# Varying a nanobody against an AraC family regulator

The target is an AraC family transcriptional regulator from Bacillales, possibly a single domain of it.

Target sequence: MAIQYKLEQLNHVQLIGVLRKYESDDEMQKDIPSFWQKVNNDGVVDDLIELSNQTLSGMLGVILQKEDNHFDYFIGVPCDNSNNNDSHFNTLELSAHKYVVIDAKGKVPEAIKSIMPKIYQELLPQAKFKTIRAPMFEHYLPGNTQSNDYITEIWIPIEVQTKD

Starting nanobody, numbered sequentially along the chain: QVQLQESGGGLVQPGGSLRLSCAASGFSLRDYNTYWVRQAPEKGLEWVSTIAVIGGSPYYADSVKGRFTVSRDNAKNTLYLQMNSLKPEDAAQYYCAKDNDNEDEKGYGYRGQGTQVTVSS

In silico complex, binder last:
Amino acid sequence: MAIQYKLEQLNHVQLIGVLRKYESDDEMQKDIPSFWQKVNNDGVVDDLIELSNQTLSGMLGVILQKEDNHFDYFIGVPCDNSNNNDSHFNTLELSAHKYVVIDAKGKVPEAIKSIMPKIYQELLPQAKFKTIRAPMFEHYLPGNTQSNDYITEIWIPIEVQTKD
Amino acid sequence: QVQLQESGGGLVQPGGSLRLSCAASGFSLRDYNTYWVRQAPEKGLEWVSTIAVIGGSPYYADSVKGRFTVSRDNAKNTLYLQMNSLKPEDAAQYYCAKDNDNEDEKGYGYRGQGTQVTVSS
Repeated sequence: MAIQYKLEQLNHVQLIGVLRKYESDDEMQKDIPSFWQKVNNDGVVDDLIELSNQTLSGMLGVILQKEDNHFDYFIGVPCDNSNNNDSHFNTLELSAHKYVVIDAKGKVPEAIKSIMPKIYQELLPQAKFKTIRAPMFEHYLPGNTQSNDYITEIWIPIEVQTKD
Repeated sequence: QVQLQESGGGLVQPGGSLRLSCAASGFSLRDYNTYWVRQAPEKGLEWVSTIAVIGGSPYYADSVKGRFTVSRDNAKNTLYLQMNSLKPEDAAQYYCAKDNDNEDEKGYGYRGQGTQVTVSS
């Protein structure tokens, strides 16, 4: 079946959260579950939700590609600029972009792992938009991540192609 | 000028290995999702693998997973496909491709001329 998606515009937004640095995509991917587990177990999620300005509800997991194939992974929420003085949290600026947004329905992480190859096999090669080298993110909506009905949104930055 | 040039094909026995190369010019591989696709006689194009624009994350067709490895060398602007444990059903013309910049180039329209892989004993 064709992958369902929507197109969204997200204006510049500041995020507040926590960040880990990695020397490779593989190191990052292996560590992401542990990073989320620590954030959940330490009460960081509750602290961040209190700071959220609700531009997007719930939590974001942001993949940042750095120089020399280094990566940062950032867990956070959108915030107002006045919230950025907490010494325990980092801030991250996301530039304005358009995104293709795909729902990953089901339990985390299995739903995400299942849809990602289909996005890169079925959707993106046929799309009328070009993906770009900018941060992508997972948007974890409020709810039970272990429910079969849970939705994680996958946000991939794009440019919409215009006719010459 | 956007150009893709595949090489490295040839004749190999079942169970053997080949490494395909795709030299790109006129654009930087790291700025696009890039693909390997293949076409066997009397068949349409079949997706083999993608390297994602973000981080070079690889994705594979089920039929090649565990046997093929895709990689990208950004300094050489070259995409590679390492093919191990080759089977007769892998015999095909192999192409590399990039995302479309133009609506007129649907699917895998931006691809090279291909390189032939033949598997026979």

All structures here, and all verdicts on whether a mutation strengthens, weakens or maintains binding, are computed rather than measured.

1. What follows from p.Arg30Tyr and p.Tyr59Gly in the starting nanobody, our first template, where Arg30 lies beside the target's like-charged Arg133 and Tyr59 covers target Met116, Pro117 and Tyr120? Predicted binding is about level, and the template stays. Tyr30 hydrogen-bonds to Arg133, while Gly59 only grazes Tyr120, so a gain at one site may offset a loss at the other.

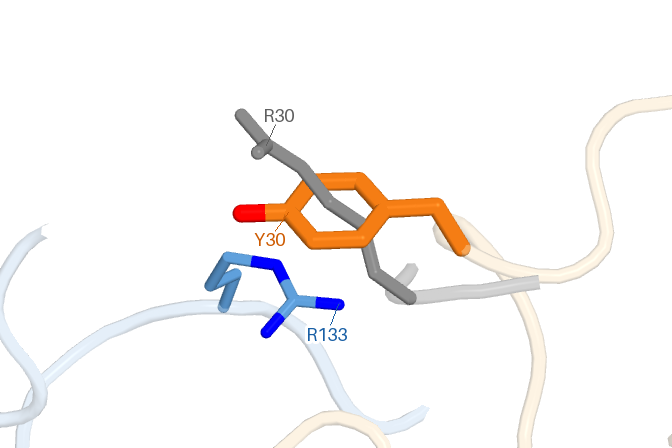
The p.Arg30Tyr site, with the old side chain in gray, the new one in orange and target Arg133 in blue. In every panel, a dashed line is a polar contact in that particular model; the text follows the consensus of the predictions, so the two can differ.

2. How do p.Tyr32Asp, p.Tyr35Asn and p.Ser57Thr fare, given that Tyr32 and Tyr35 in CDR1 rest on target Lys130 and Pro125 respectively, and Ser57 in CDR2 hydrogen-bonds to target Asp25? The variant comes out ahead in the prediction and becomes the template. Asp32 forms a salt bridge with Lys130, Thr57 keeps the hydrogen bond, and Asn35 skims target Tyr120 while binder Asp99 meets Pro125. Charge pairing plausibly helps, though no mutation is tested alone.

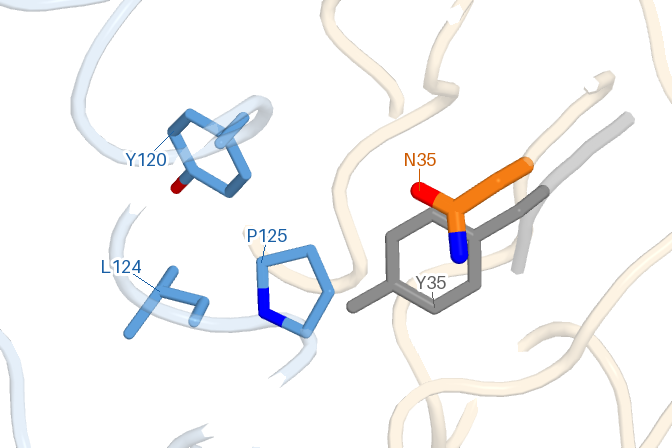
The p.Tyr35Asn site with target Tyr120, Leu124 and Pro125.

3. Binder Asn33 touches target Tyr120 and hydrogen-bonds to Thr131; in CDR3, Asn100 bonds backbone to backbone with target Pro125, and Glu103 meets target Lys128. What do p.Asn33Val, p.Asn100Met and p.Glu103Asp do? They are computed to be strongly unfavorable, and the nanobody cannot be placed reliably. Valine's side chain cannot hydrogen-bond to Thr131, which is one possible cause.

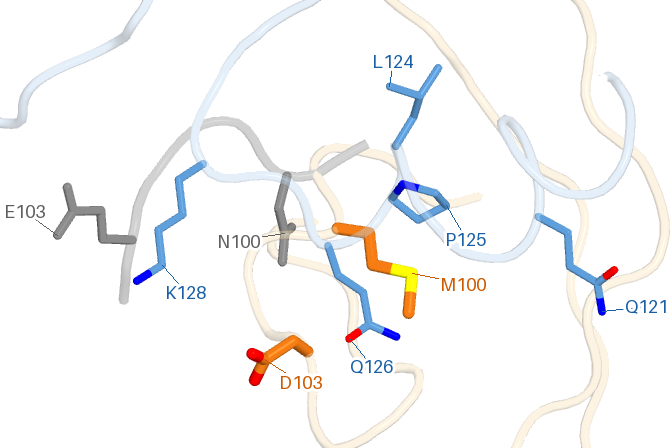
Mutations p.Asn100Met and p.Glu103Asp, overlaid on the template's pose, with target Gln121, Leu124, Pro125, Gln126 and Lys128.

4. What about p.Thr50Val, p.Ala52Met and p.Asp99Val, when Thr50 and Ala52 in CDR2 sit against target Tyr120, and Asp99 against target Pro125? This is a far poorer predicted binder, with no dependable model of the complex. Methionine may be too large for the space alanine occupies beside the helix.

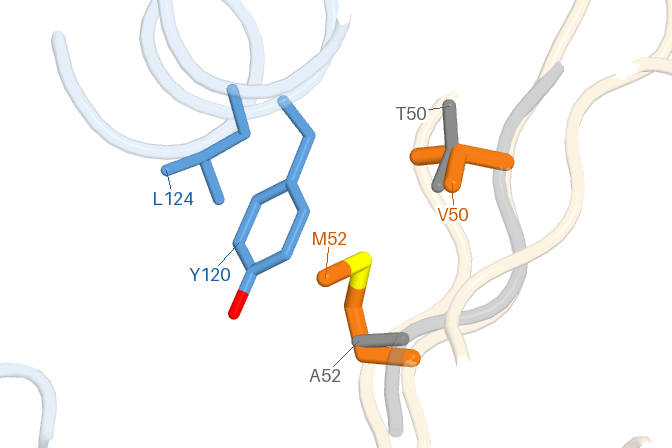
Mutations p.Ala52Met and p.Thr50Val, overlaid on the template's pose, with target Tyr120 and Leu124.

5. Binder Tyr59 spans target Met116, Pro117 and Tyr120, while in CDR3 Asn100 bonds to target Pro125 and Asn102 brushes target Ala127. Where do p.Tyr59Ser, p.Asn100Ile and p.Asn102Met lead? The variant underperforms badly in silico, and its placement is uncertain. Since round 1 loses the Tyr59 ring without a net penalty, the hydrophobic CDR3 replacements may share the blame.

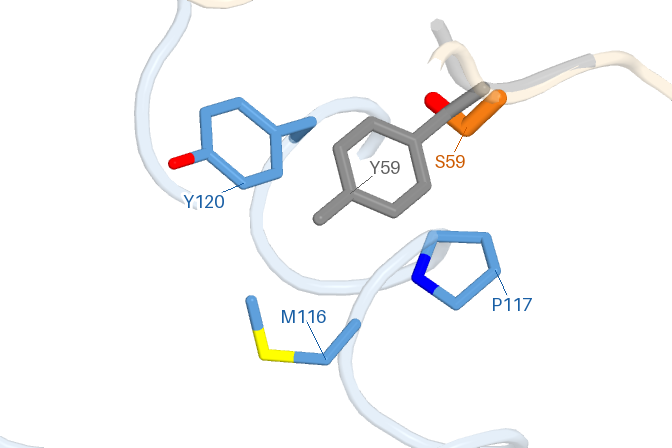
Mutation p.Tyr59Ser, overlaid on the template's pose, with target Met116, Pro117 and Tyr120.

6. What if p.Asn33Gln lengthens the amide facing target Tyr120 and Thr131, while p.Asp99Val replaces the acid beside target Pro125? The pair is expected to hurt greatly, and no trustworthy contacts emerge. Glutamine may overshoot the hydrogen-bond geometry, or branched valine, also present in round 4, may distort CDR3.

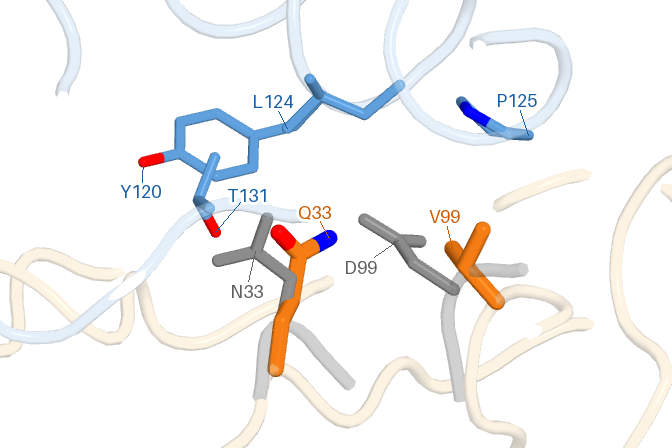
Mutations p.Asn33Gln and p.Asp99Val with target Tyr120, Leu124, Pro125 and Thr131.

7. In CDR2, Val53 leans on target Arg133, and Tyr59 on target Met116, Pro117 and Tyr120. How does the loop take p.Val53Asp and p.Tyr59Asn? The variant comes out far behind in the prediction, without a settled binding position. Although aspartate could pair with arginine, position 53 may need nonpolar packing instead; the missing aromatic ring could also contribute.

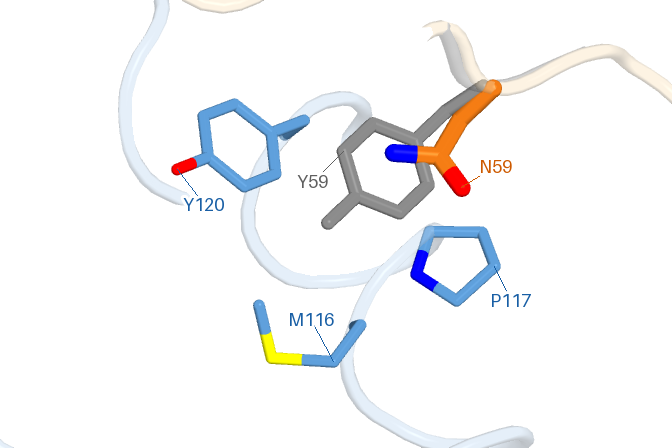
Mutation p.Tyr59Asn, overlaid on the template's pose, with target Met116, Pro117 and Tyr120.

8. Binder Asp31 forms a salt bridge with target Arg133, Asn35 skims target Tyr120, and Thr57 hydrogen-bonds to target Asp25. What comes of p.Asp31Glu with the reversions p.Asn35Tyr and p.Thr57Ser? The set is computed to be unfavorable. Glu31 and Ser57 preserve their predecessors' interactions, while Tyr35 regains target Pro125 and binder Asp99 loses it. That exchange may matter, but the contacts give no clear explanation.

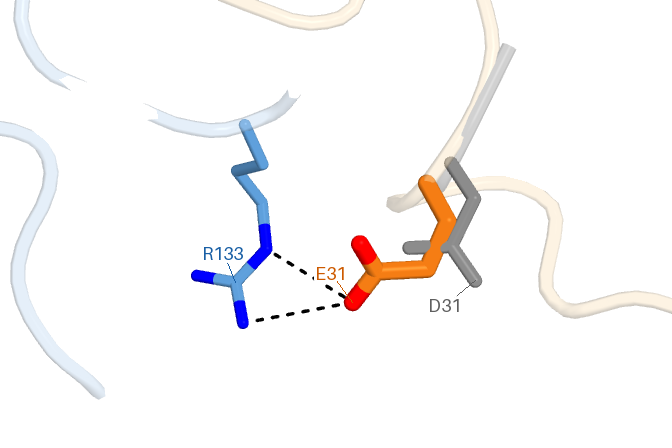
The p.Asp31Glu site with target Arg133.

9. What happens under p.Asp32Gly and p.Asp101Pro, when Asp32 pairs with target Lys130 and Asp101 lies against the same lysine? The result is a much poorer predicted binder that cannot be positioned with confidence. Removing both acids probably leaves Lys130 without charge partners, and glycine and proline may also reshape the loops.

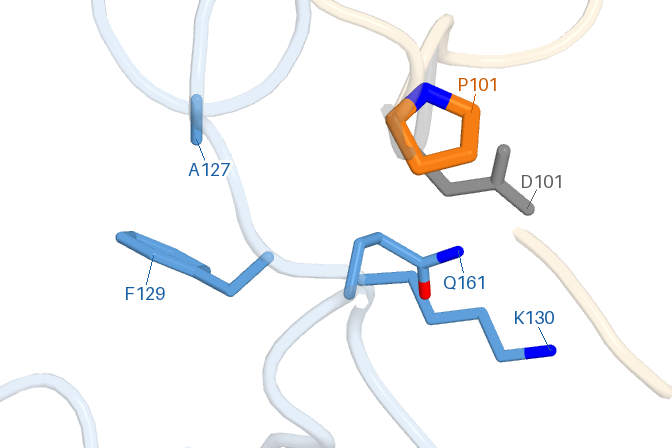
The p.Asp101Pro site with target Ala127, Phe129, Lys130 and Gln161.

10. How do p.Asn33Gln, p.Asp101Asn and p.Asn102Tyr compare with the template, whose Asn33 meets target Tyr120 and Thr131, Asp101 target Lys130, and Asn102, faintly, target Ala127? They underperform severely in silico, leaving the interface unresolved. Gln33 recurs from round 6 and is a suspect, as are the lost charge and added bulk in CDR3.

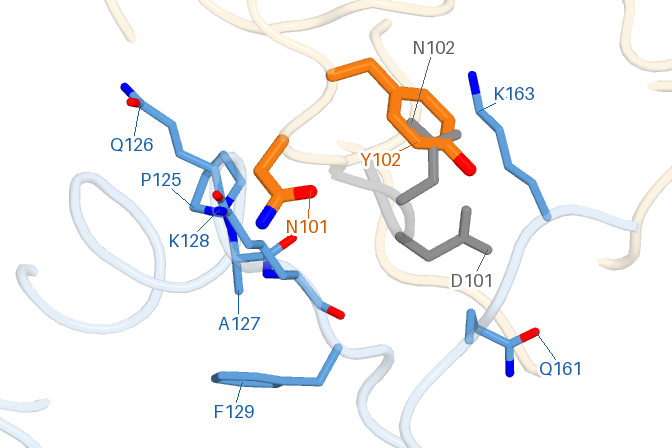
Mutations p.Asp101Asn and p.Asn102Tyr, overlaid on the template's pose, with target Pro125 through Phe129, Gln161 and Lys163.

11. Binder Asn33 and Thr50 both contact target Tyr120, with Asn33 also bonding to target Thr131 and Asn100 to target Pro125. What is the effect of making them hydrophobic through p.Asn33Ile, p.Thr50Leu and p.Asn100Leu? It is computed to be highly unfavorable, with no credible bound arrangement. The larger side chains may crowd Tyr120 while sacrificing the Thr131 hydrogen bond.

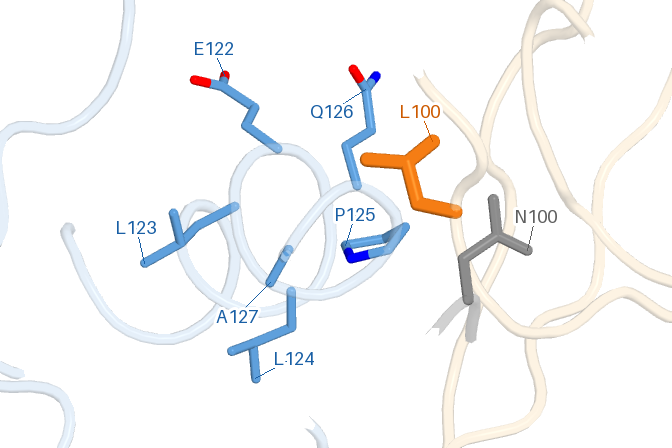
Mutation p.Asn100Leu, overlaid on the template's pose, with target Glu122 through Ala127.

12. What if p.Asp32Gly and p.Asp99Ser trim the acids that meet target Lys130 and Pro125, respectively? The variant falls far behind in the prediction, and its contacts cannot be read reliably. As in round 9, losing the Asp32 salt bridge or loosening CDR1 with glycine is a plausible cause.

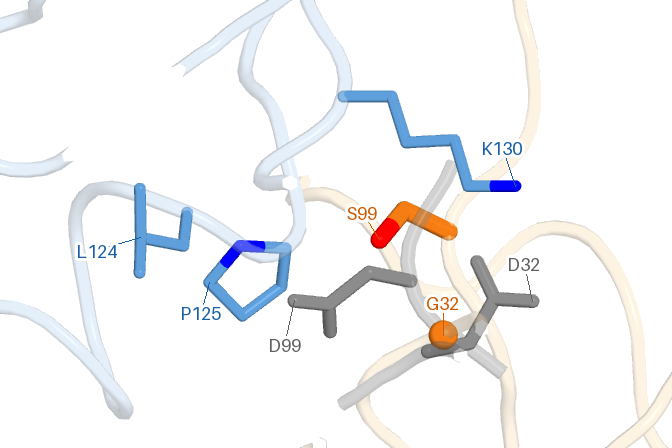
Mutations p.Asp99Ser and p.Asp32Gly, overlaid on the template's pose, with target Leu124, Pro125 and Lys130.

13. Binder Gly55 and Asn100 hydrogen-bond through their backbones to target Gln65 and Pro125, respectively, and binder Tyr108 rests on that proline. Where do p.Gly55Ala, p.Asn100Gly and p.Tyr108Phe lead? The variant outperforms the template in silico and replaces it. Those interactions persist, while Ala55 reaches target Phe71 and framework Trp47 gains target Pro117. The added nonpolar contact may outweigh CDR3 contacts lost with target Lys128, Lys130 and Lys163.

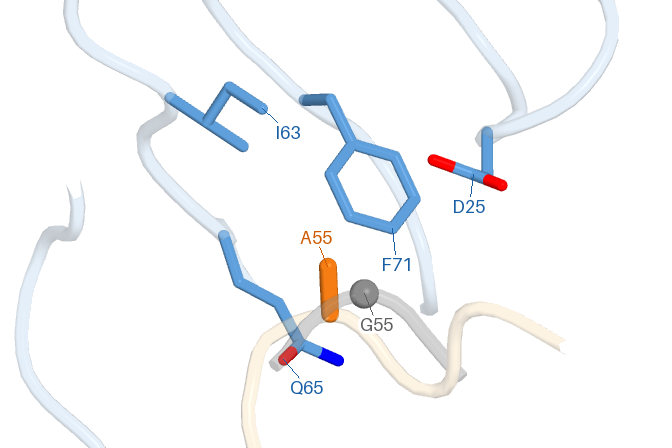
The p.Gly55Ala site with target Asp25, Ile63, Gln65 and Phe71.

14. Binder Arg30 makes a backbone hydrogen bond to target Arg133 despite their like charges, and Tyr59 still covers target Met116, Pro117 and Tyr120. What do p.Arg30Asp and p.Tyr59Met bring? They are expected to hurt substantially. Asp30 gains a salt bridge to Arg133, but neighboring Asp31 loses its own. Met59 reaches the same residues as tyrosine, yet binder Asn33 slips off Tyr120 and Val53 off target Thr131. The new charge pair may come at the expense of the surrounding fit.

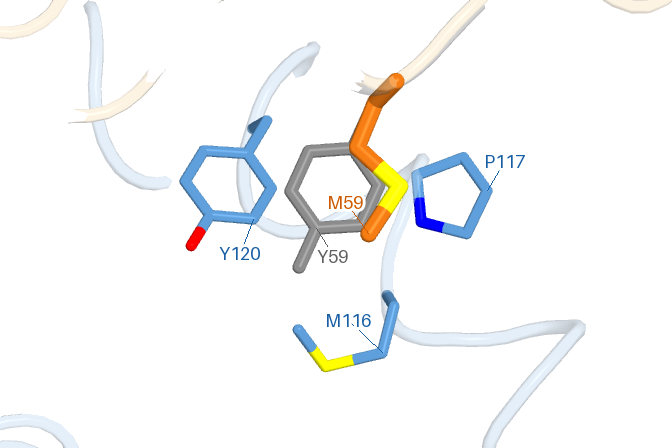
The p.Tyr59Met site with target Met116, Pro117 and Tyr120.

15. And what of p.Arg30Glu with p.Val53Leu, where Arg30 adjoins target Arg133 and Val53 lies on target Thr131 and Arg133? This is a better predicted binder and becomes the template. Glu30 keeps the backbone hydrogen bond without forming a salt bridge, and Leu53 extends the packing to target Ile132. Relief of charge repulsion and fuller nonpolar contact are both likely contributors.

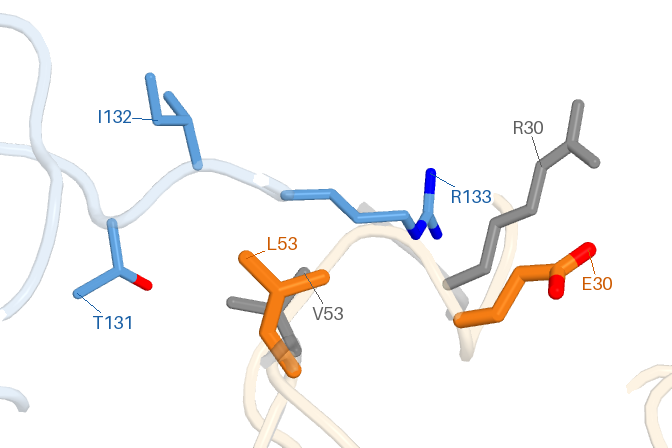
Mutations p.Val53Leu and p.Arg30Glu with target Thr131, Ile132 and Arg133.

16. In CDR2, Thr50 touches target Tyr120, Leu53 lines target Thr131 through Arg133, and Thr57 hydrogen-bonds to target Asp25. How do p.Thr50Ala, p.Leu53Met and p.Thr57Val fare? They come out far behind in the prediction. Met53 retains leucine's partners, but Ala50 scarcely reaches Tyr120, and Val57 only brushes target Asp25 and Gln29. Valine resembles threonine without its hydroxyl, so the lost hydrogen bond probably matters alongside the thinner packing.

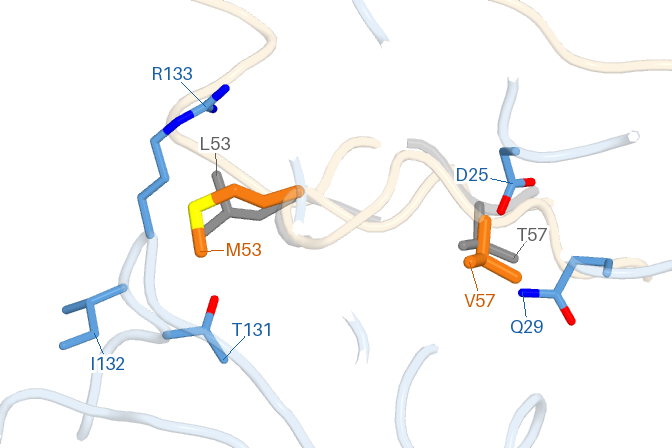
Mutations p.Leu53Met and p.Thr57Val with target Asp25, Gln29, Thr131, Ile132 and Arg133.

17. What follows from p.Thr50Val and p.Lys106Thr, when Thr50 abuts target Tyr120, and Lys106 in CDR3 lies along target Gln126 and hydrogen-bonds to the Ala127 backbone? The pair is computed to be unfavorable. Val50 maintains its contact, but Thr106 only grazes target Pro125 and Gln126, and binder Gly107 loses its backbone bond to Pro125. Lysine's reach seems useful, and a new backbone bond from binder Glu105 to Gln126 apparently does not compensate.

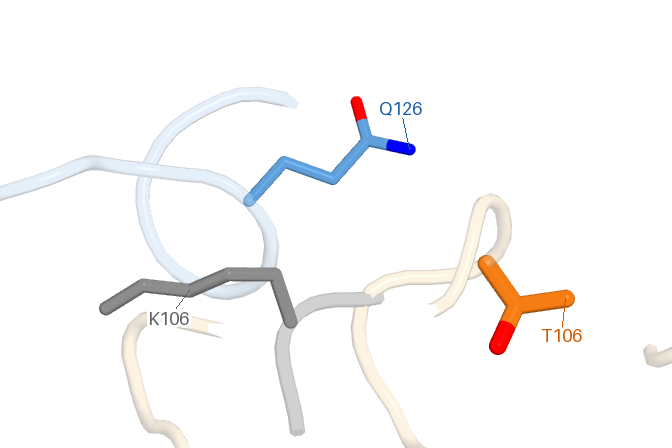
The p.Lys106Thr site with target Gln126, the old binder overlaid on the new pose.

18. Binder Asn33 engages target Tyr120 and Thr131, while Gly107 bonds to the backbone of target Pro125 and Phe108 rests against that proline. What do p.Asn33Ser, p.Gly107Met and p.Phe108Tyr do? The variant underperforms heavily in silico, so the template stays. Ser33 hardly reaches either partner. Tyr108 keeps Pro125 and Met107 meets target Pro125 and Gln126, but binder Lys106 loses Gln126 and Ala127. The losses appear to outweigh the gains, even with a new salt bridge from Glu30 to target Arg133.

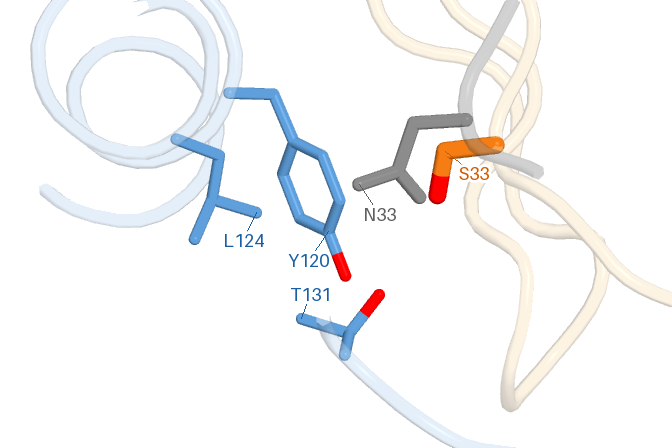
The p.Asn33Ser site with target Tyr120, Leu124 and Thr131.

The best design overall is the template from round 15, a far better predicted binder than the start, with a confidently modelled interface. It carries p.Arg30Glu, p.Tyr32Asp, p.Tyr35Asn, p.Val53Leu, p.Gly55Ala, p.Ser57Thr, p.Asn100Gly and p.Tyr108Phe.

Final sequence: QVQLQESGGGLVQPGGSLRLSCAASGFSLEDDNTNWVRQAPEKGLEWVSTIALIAGTPYYADSVKGRFTVSRDNAKNTLYLQMNSLKPEDAAQYYCAKDGDNEDEKGFGYRGQGTQVTVSS

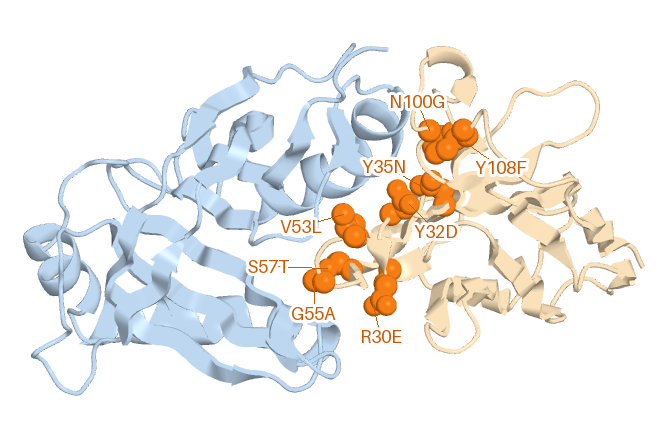
The whole final complex, with the target in pale blue, the binder in pale orange and side chains that differ from the start as orange spheres.

Against this target, the predictions favor acidic binder residues facing the basic patch: Asp31 at target Arg133, Asp32 and Asp101 at target Lys130, and glutamate at binder position 30. Around target Tyr120 they favor compact side chains, namely Thr50, Ala52 and Asn33, which also hydrogen-bonds to target Thr131. The binder's aromatic Trp47, Tyr59 and Phe108 cover the helical surface between target Met116 and Pro125. CDR2 supplies nonpolar packing through Leu53, Ile54 and Ala55, plus a hydroxyl at 57 for target Asp25. In CDR3, long Lys106 and small Gly107 hold the target's backbone at Ala127 and Pro125.

The predictions disfavor variants that replace Asn33 or Thr50, enlarge Ala52, strip the acids from 32, 99 or 101, or put a large hydrophobic residue at 100. An added salt bridge is not enough when neighboring contacts are lost. Because every round combines mutations, each of these single-position preferences remains an inference.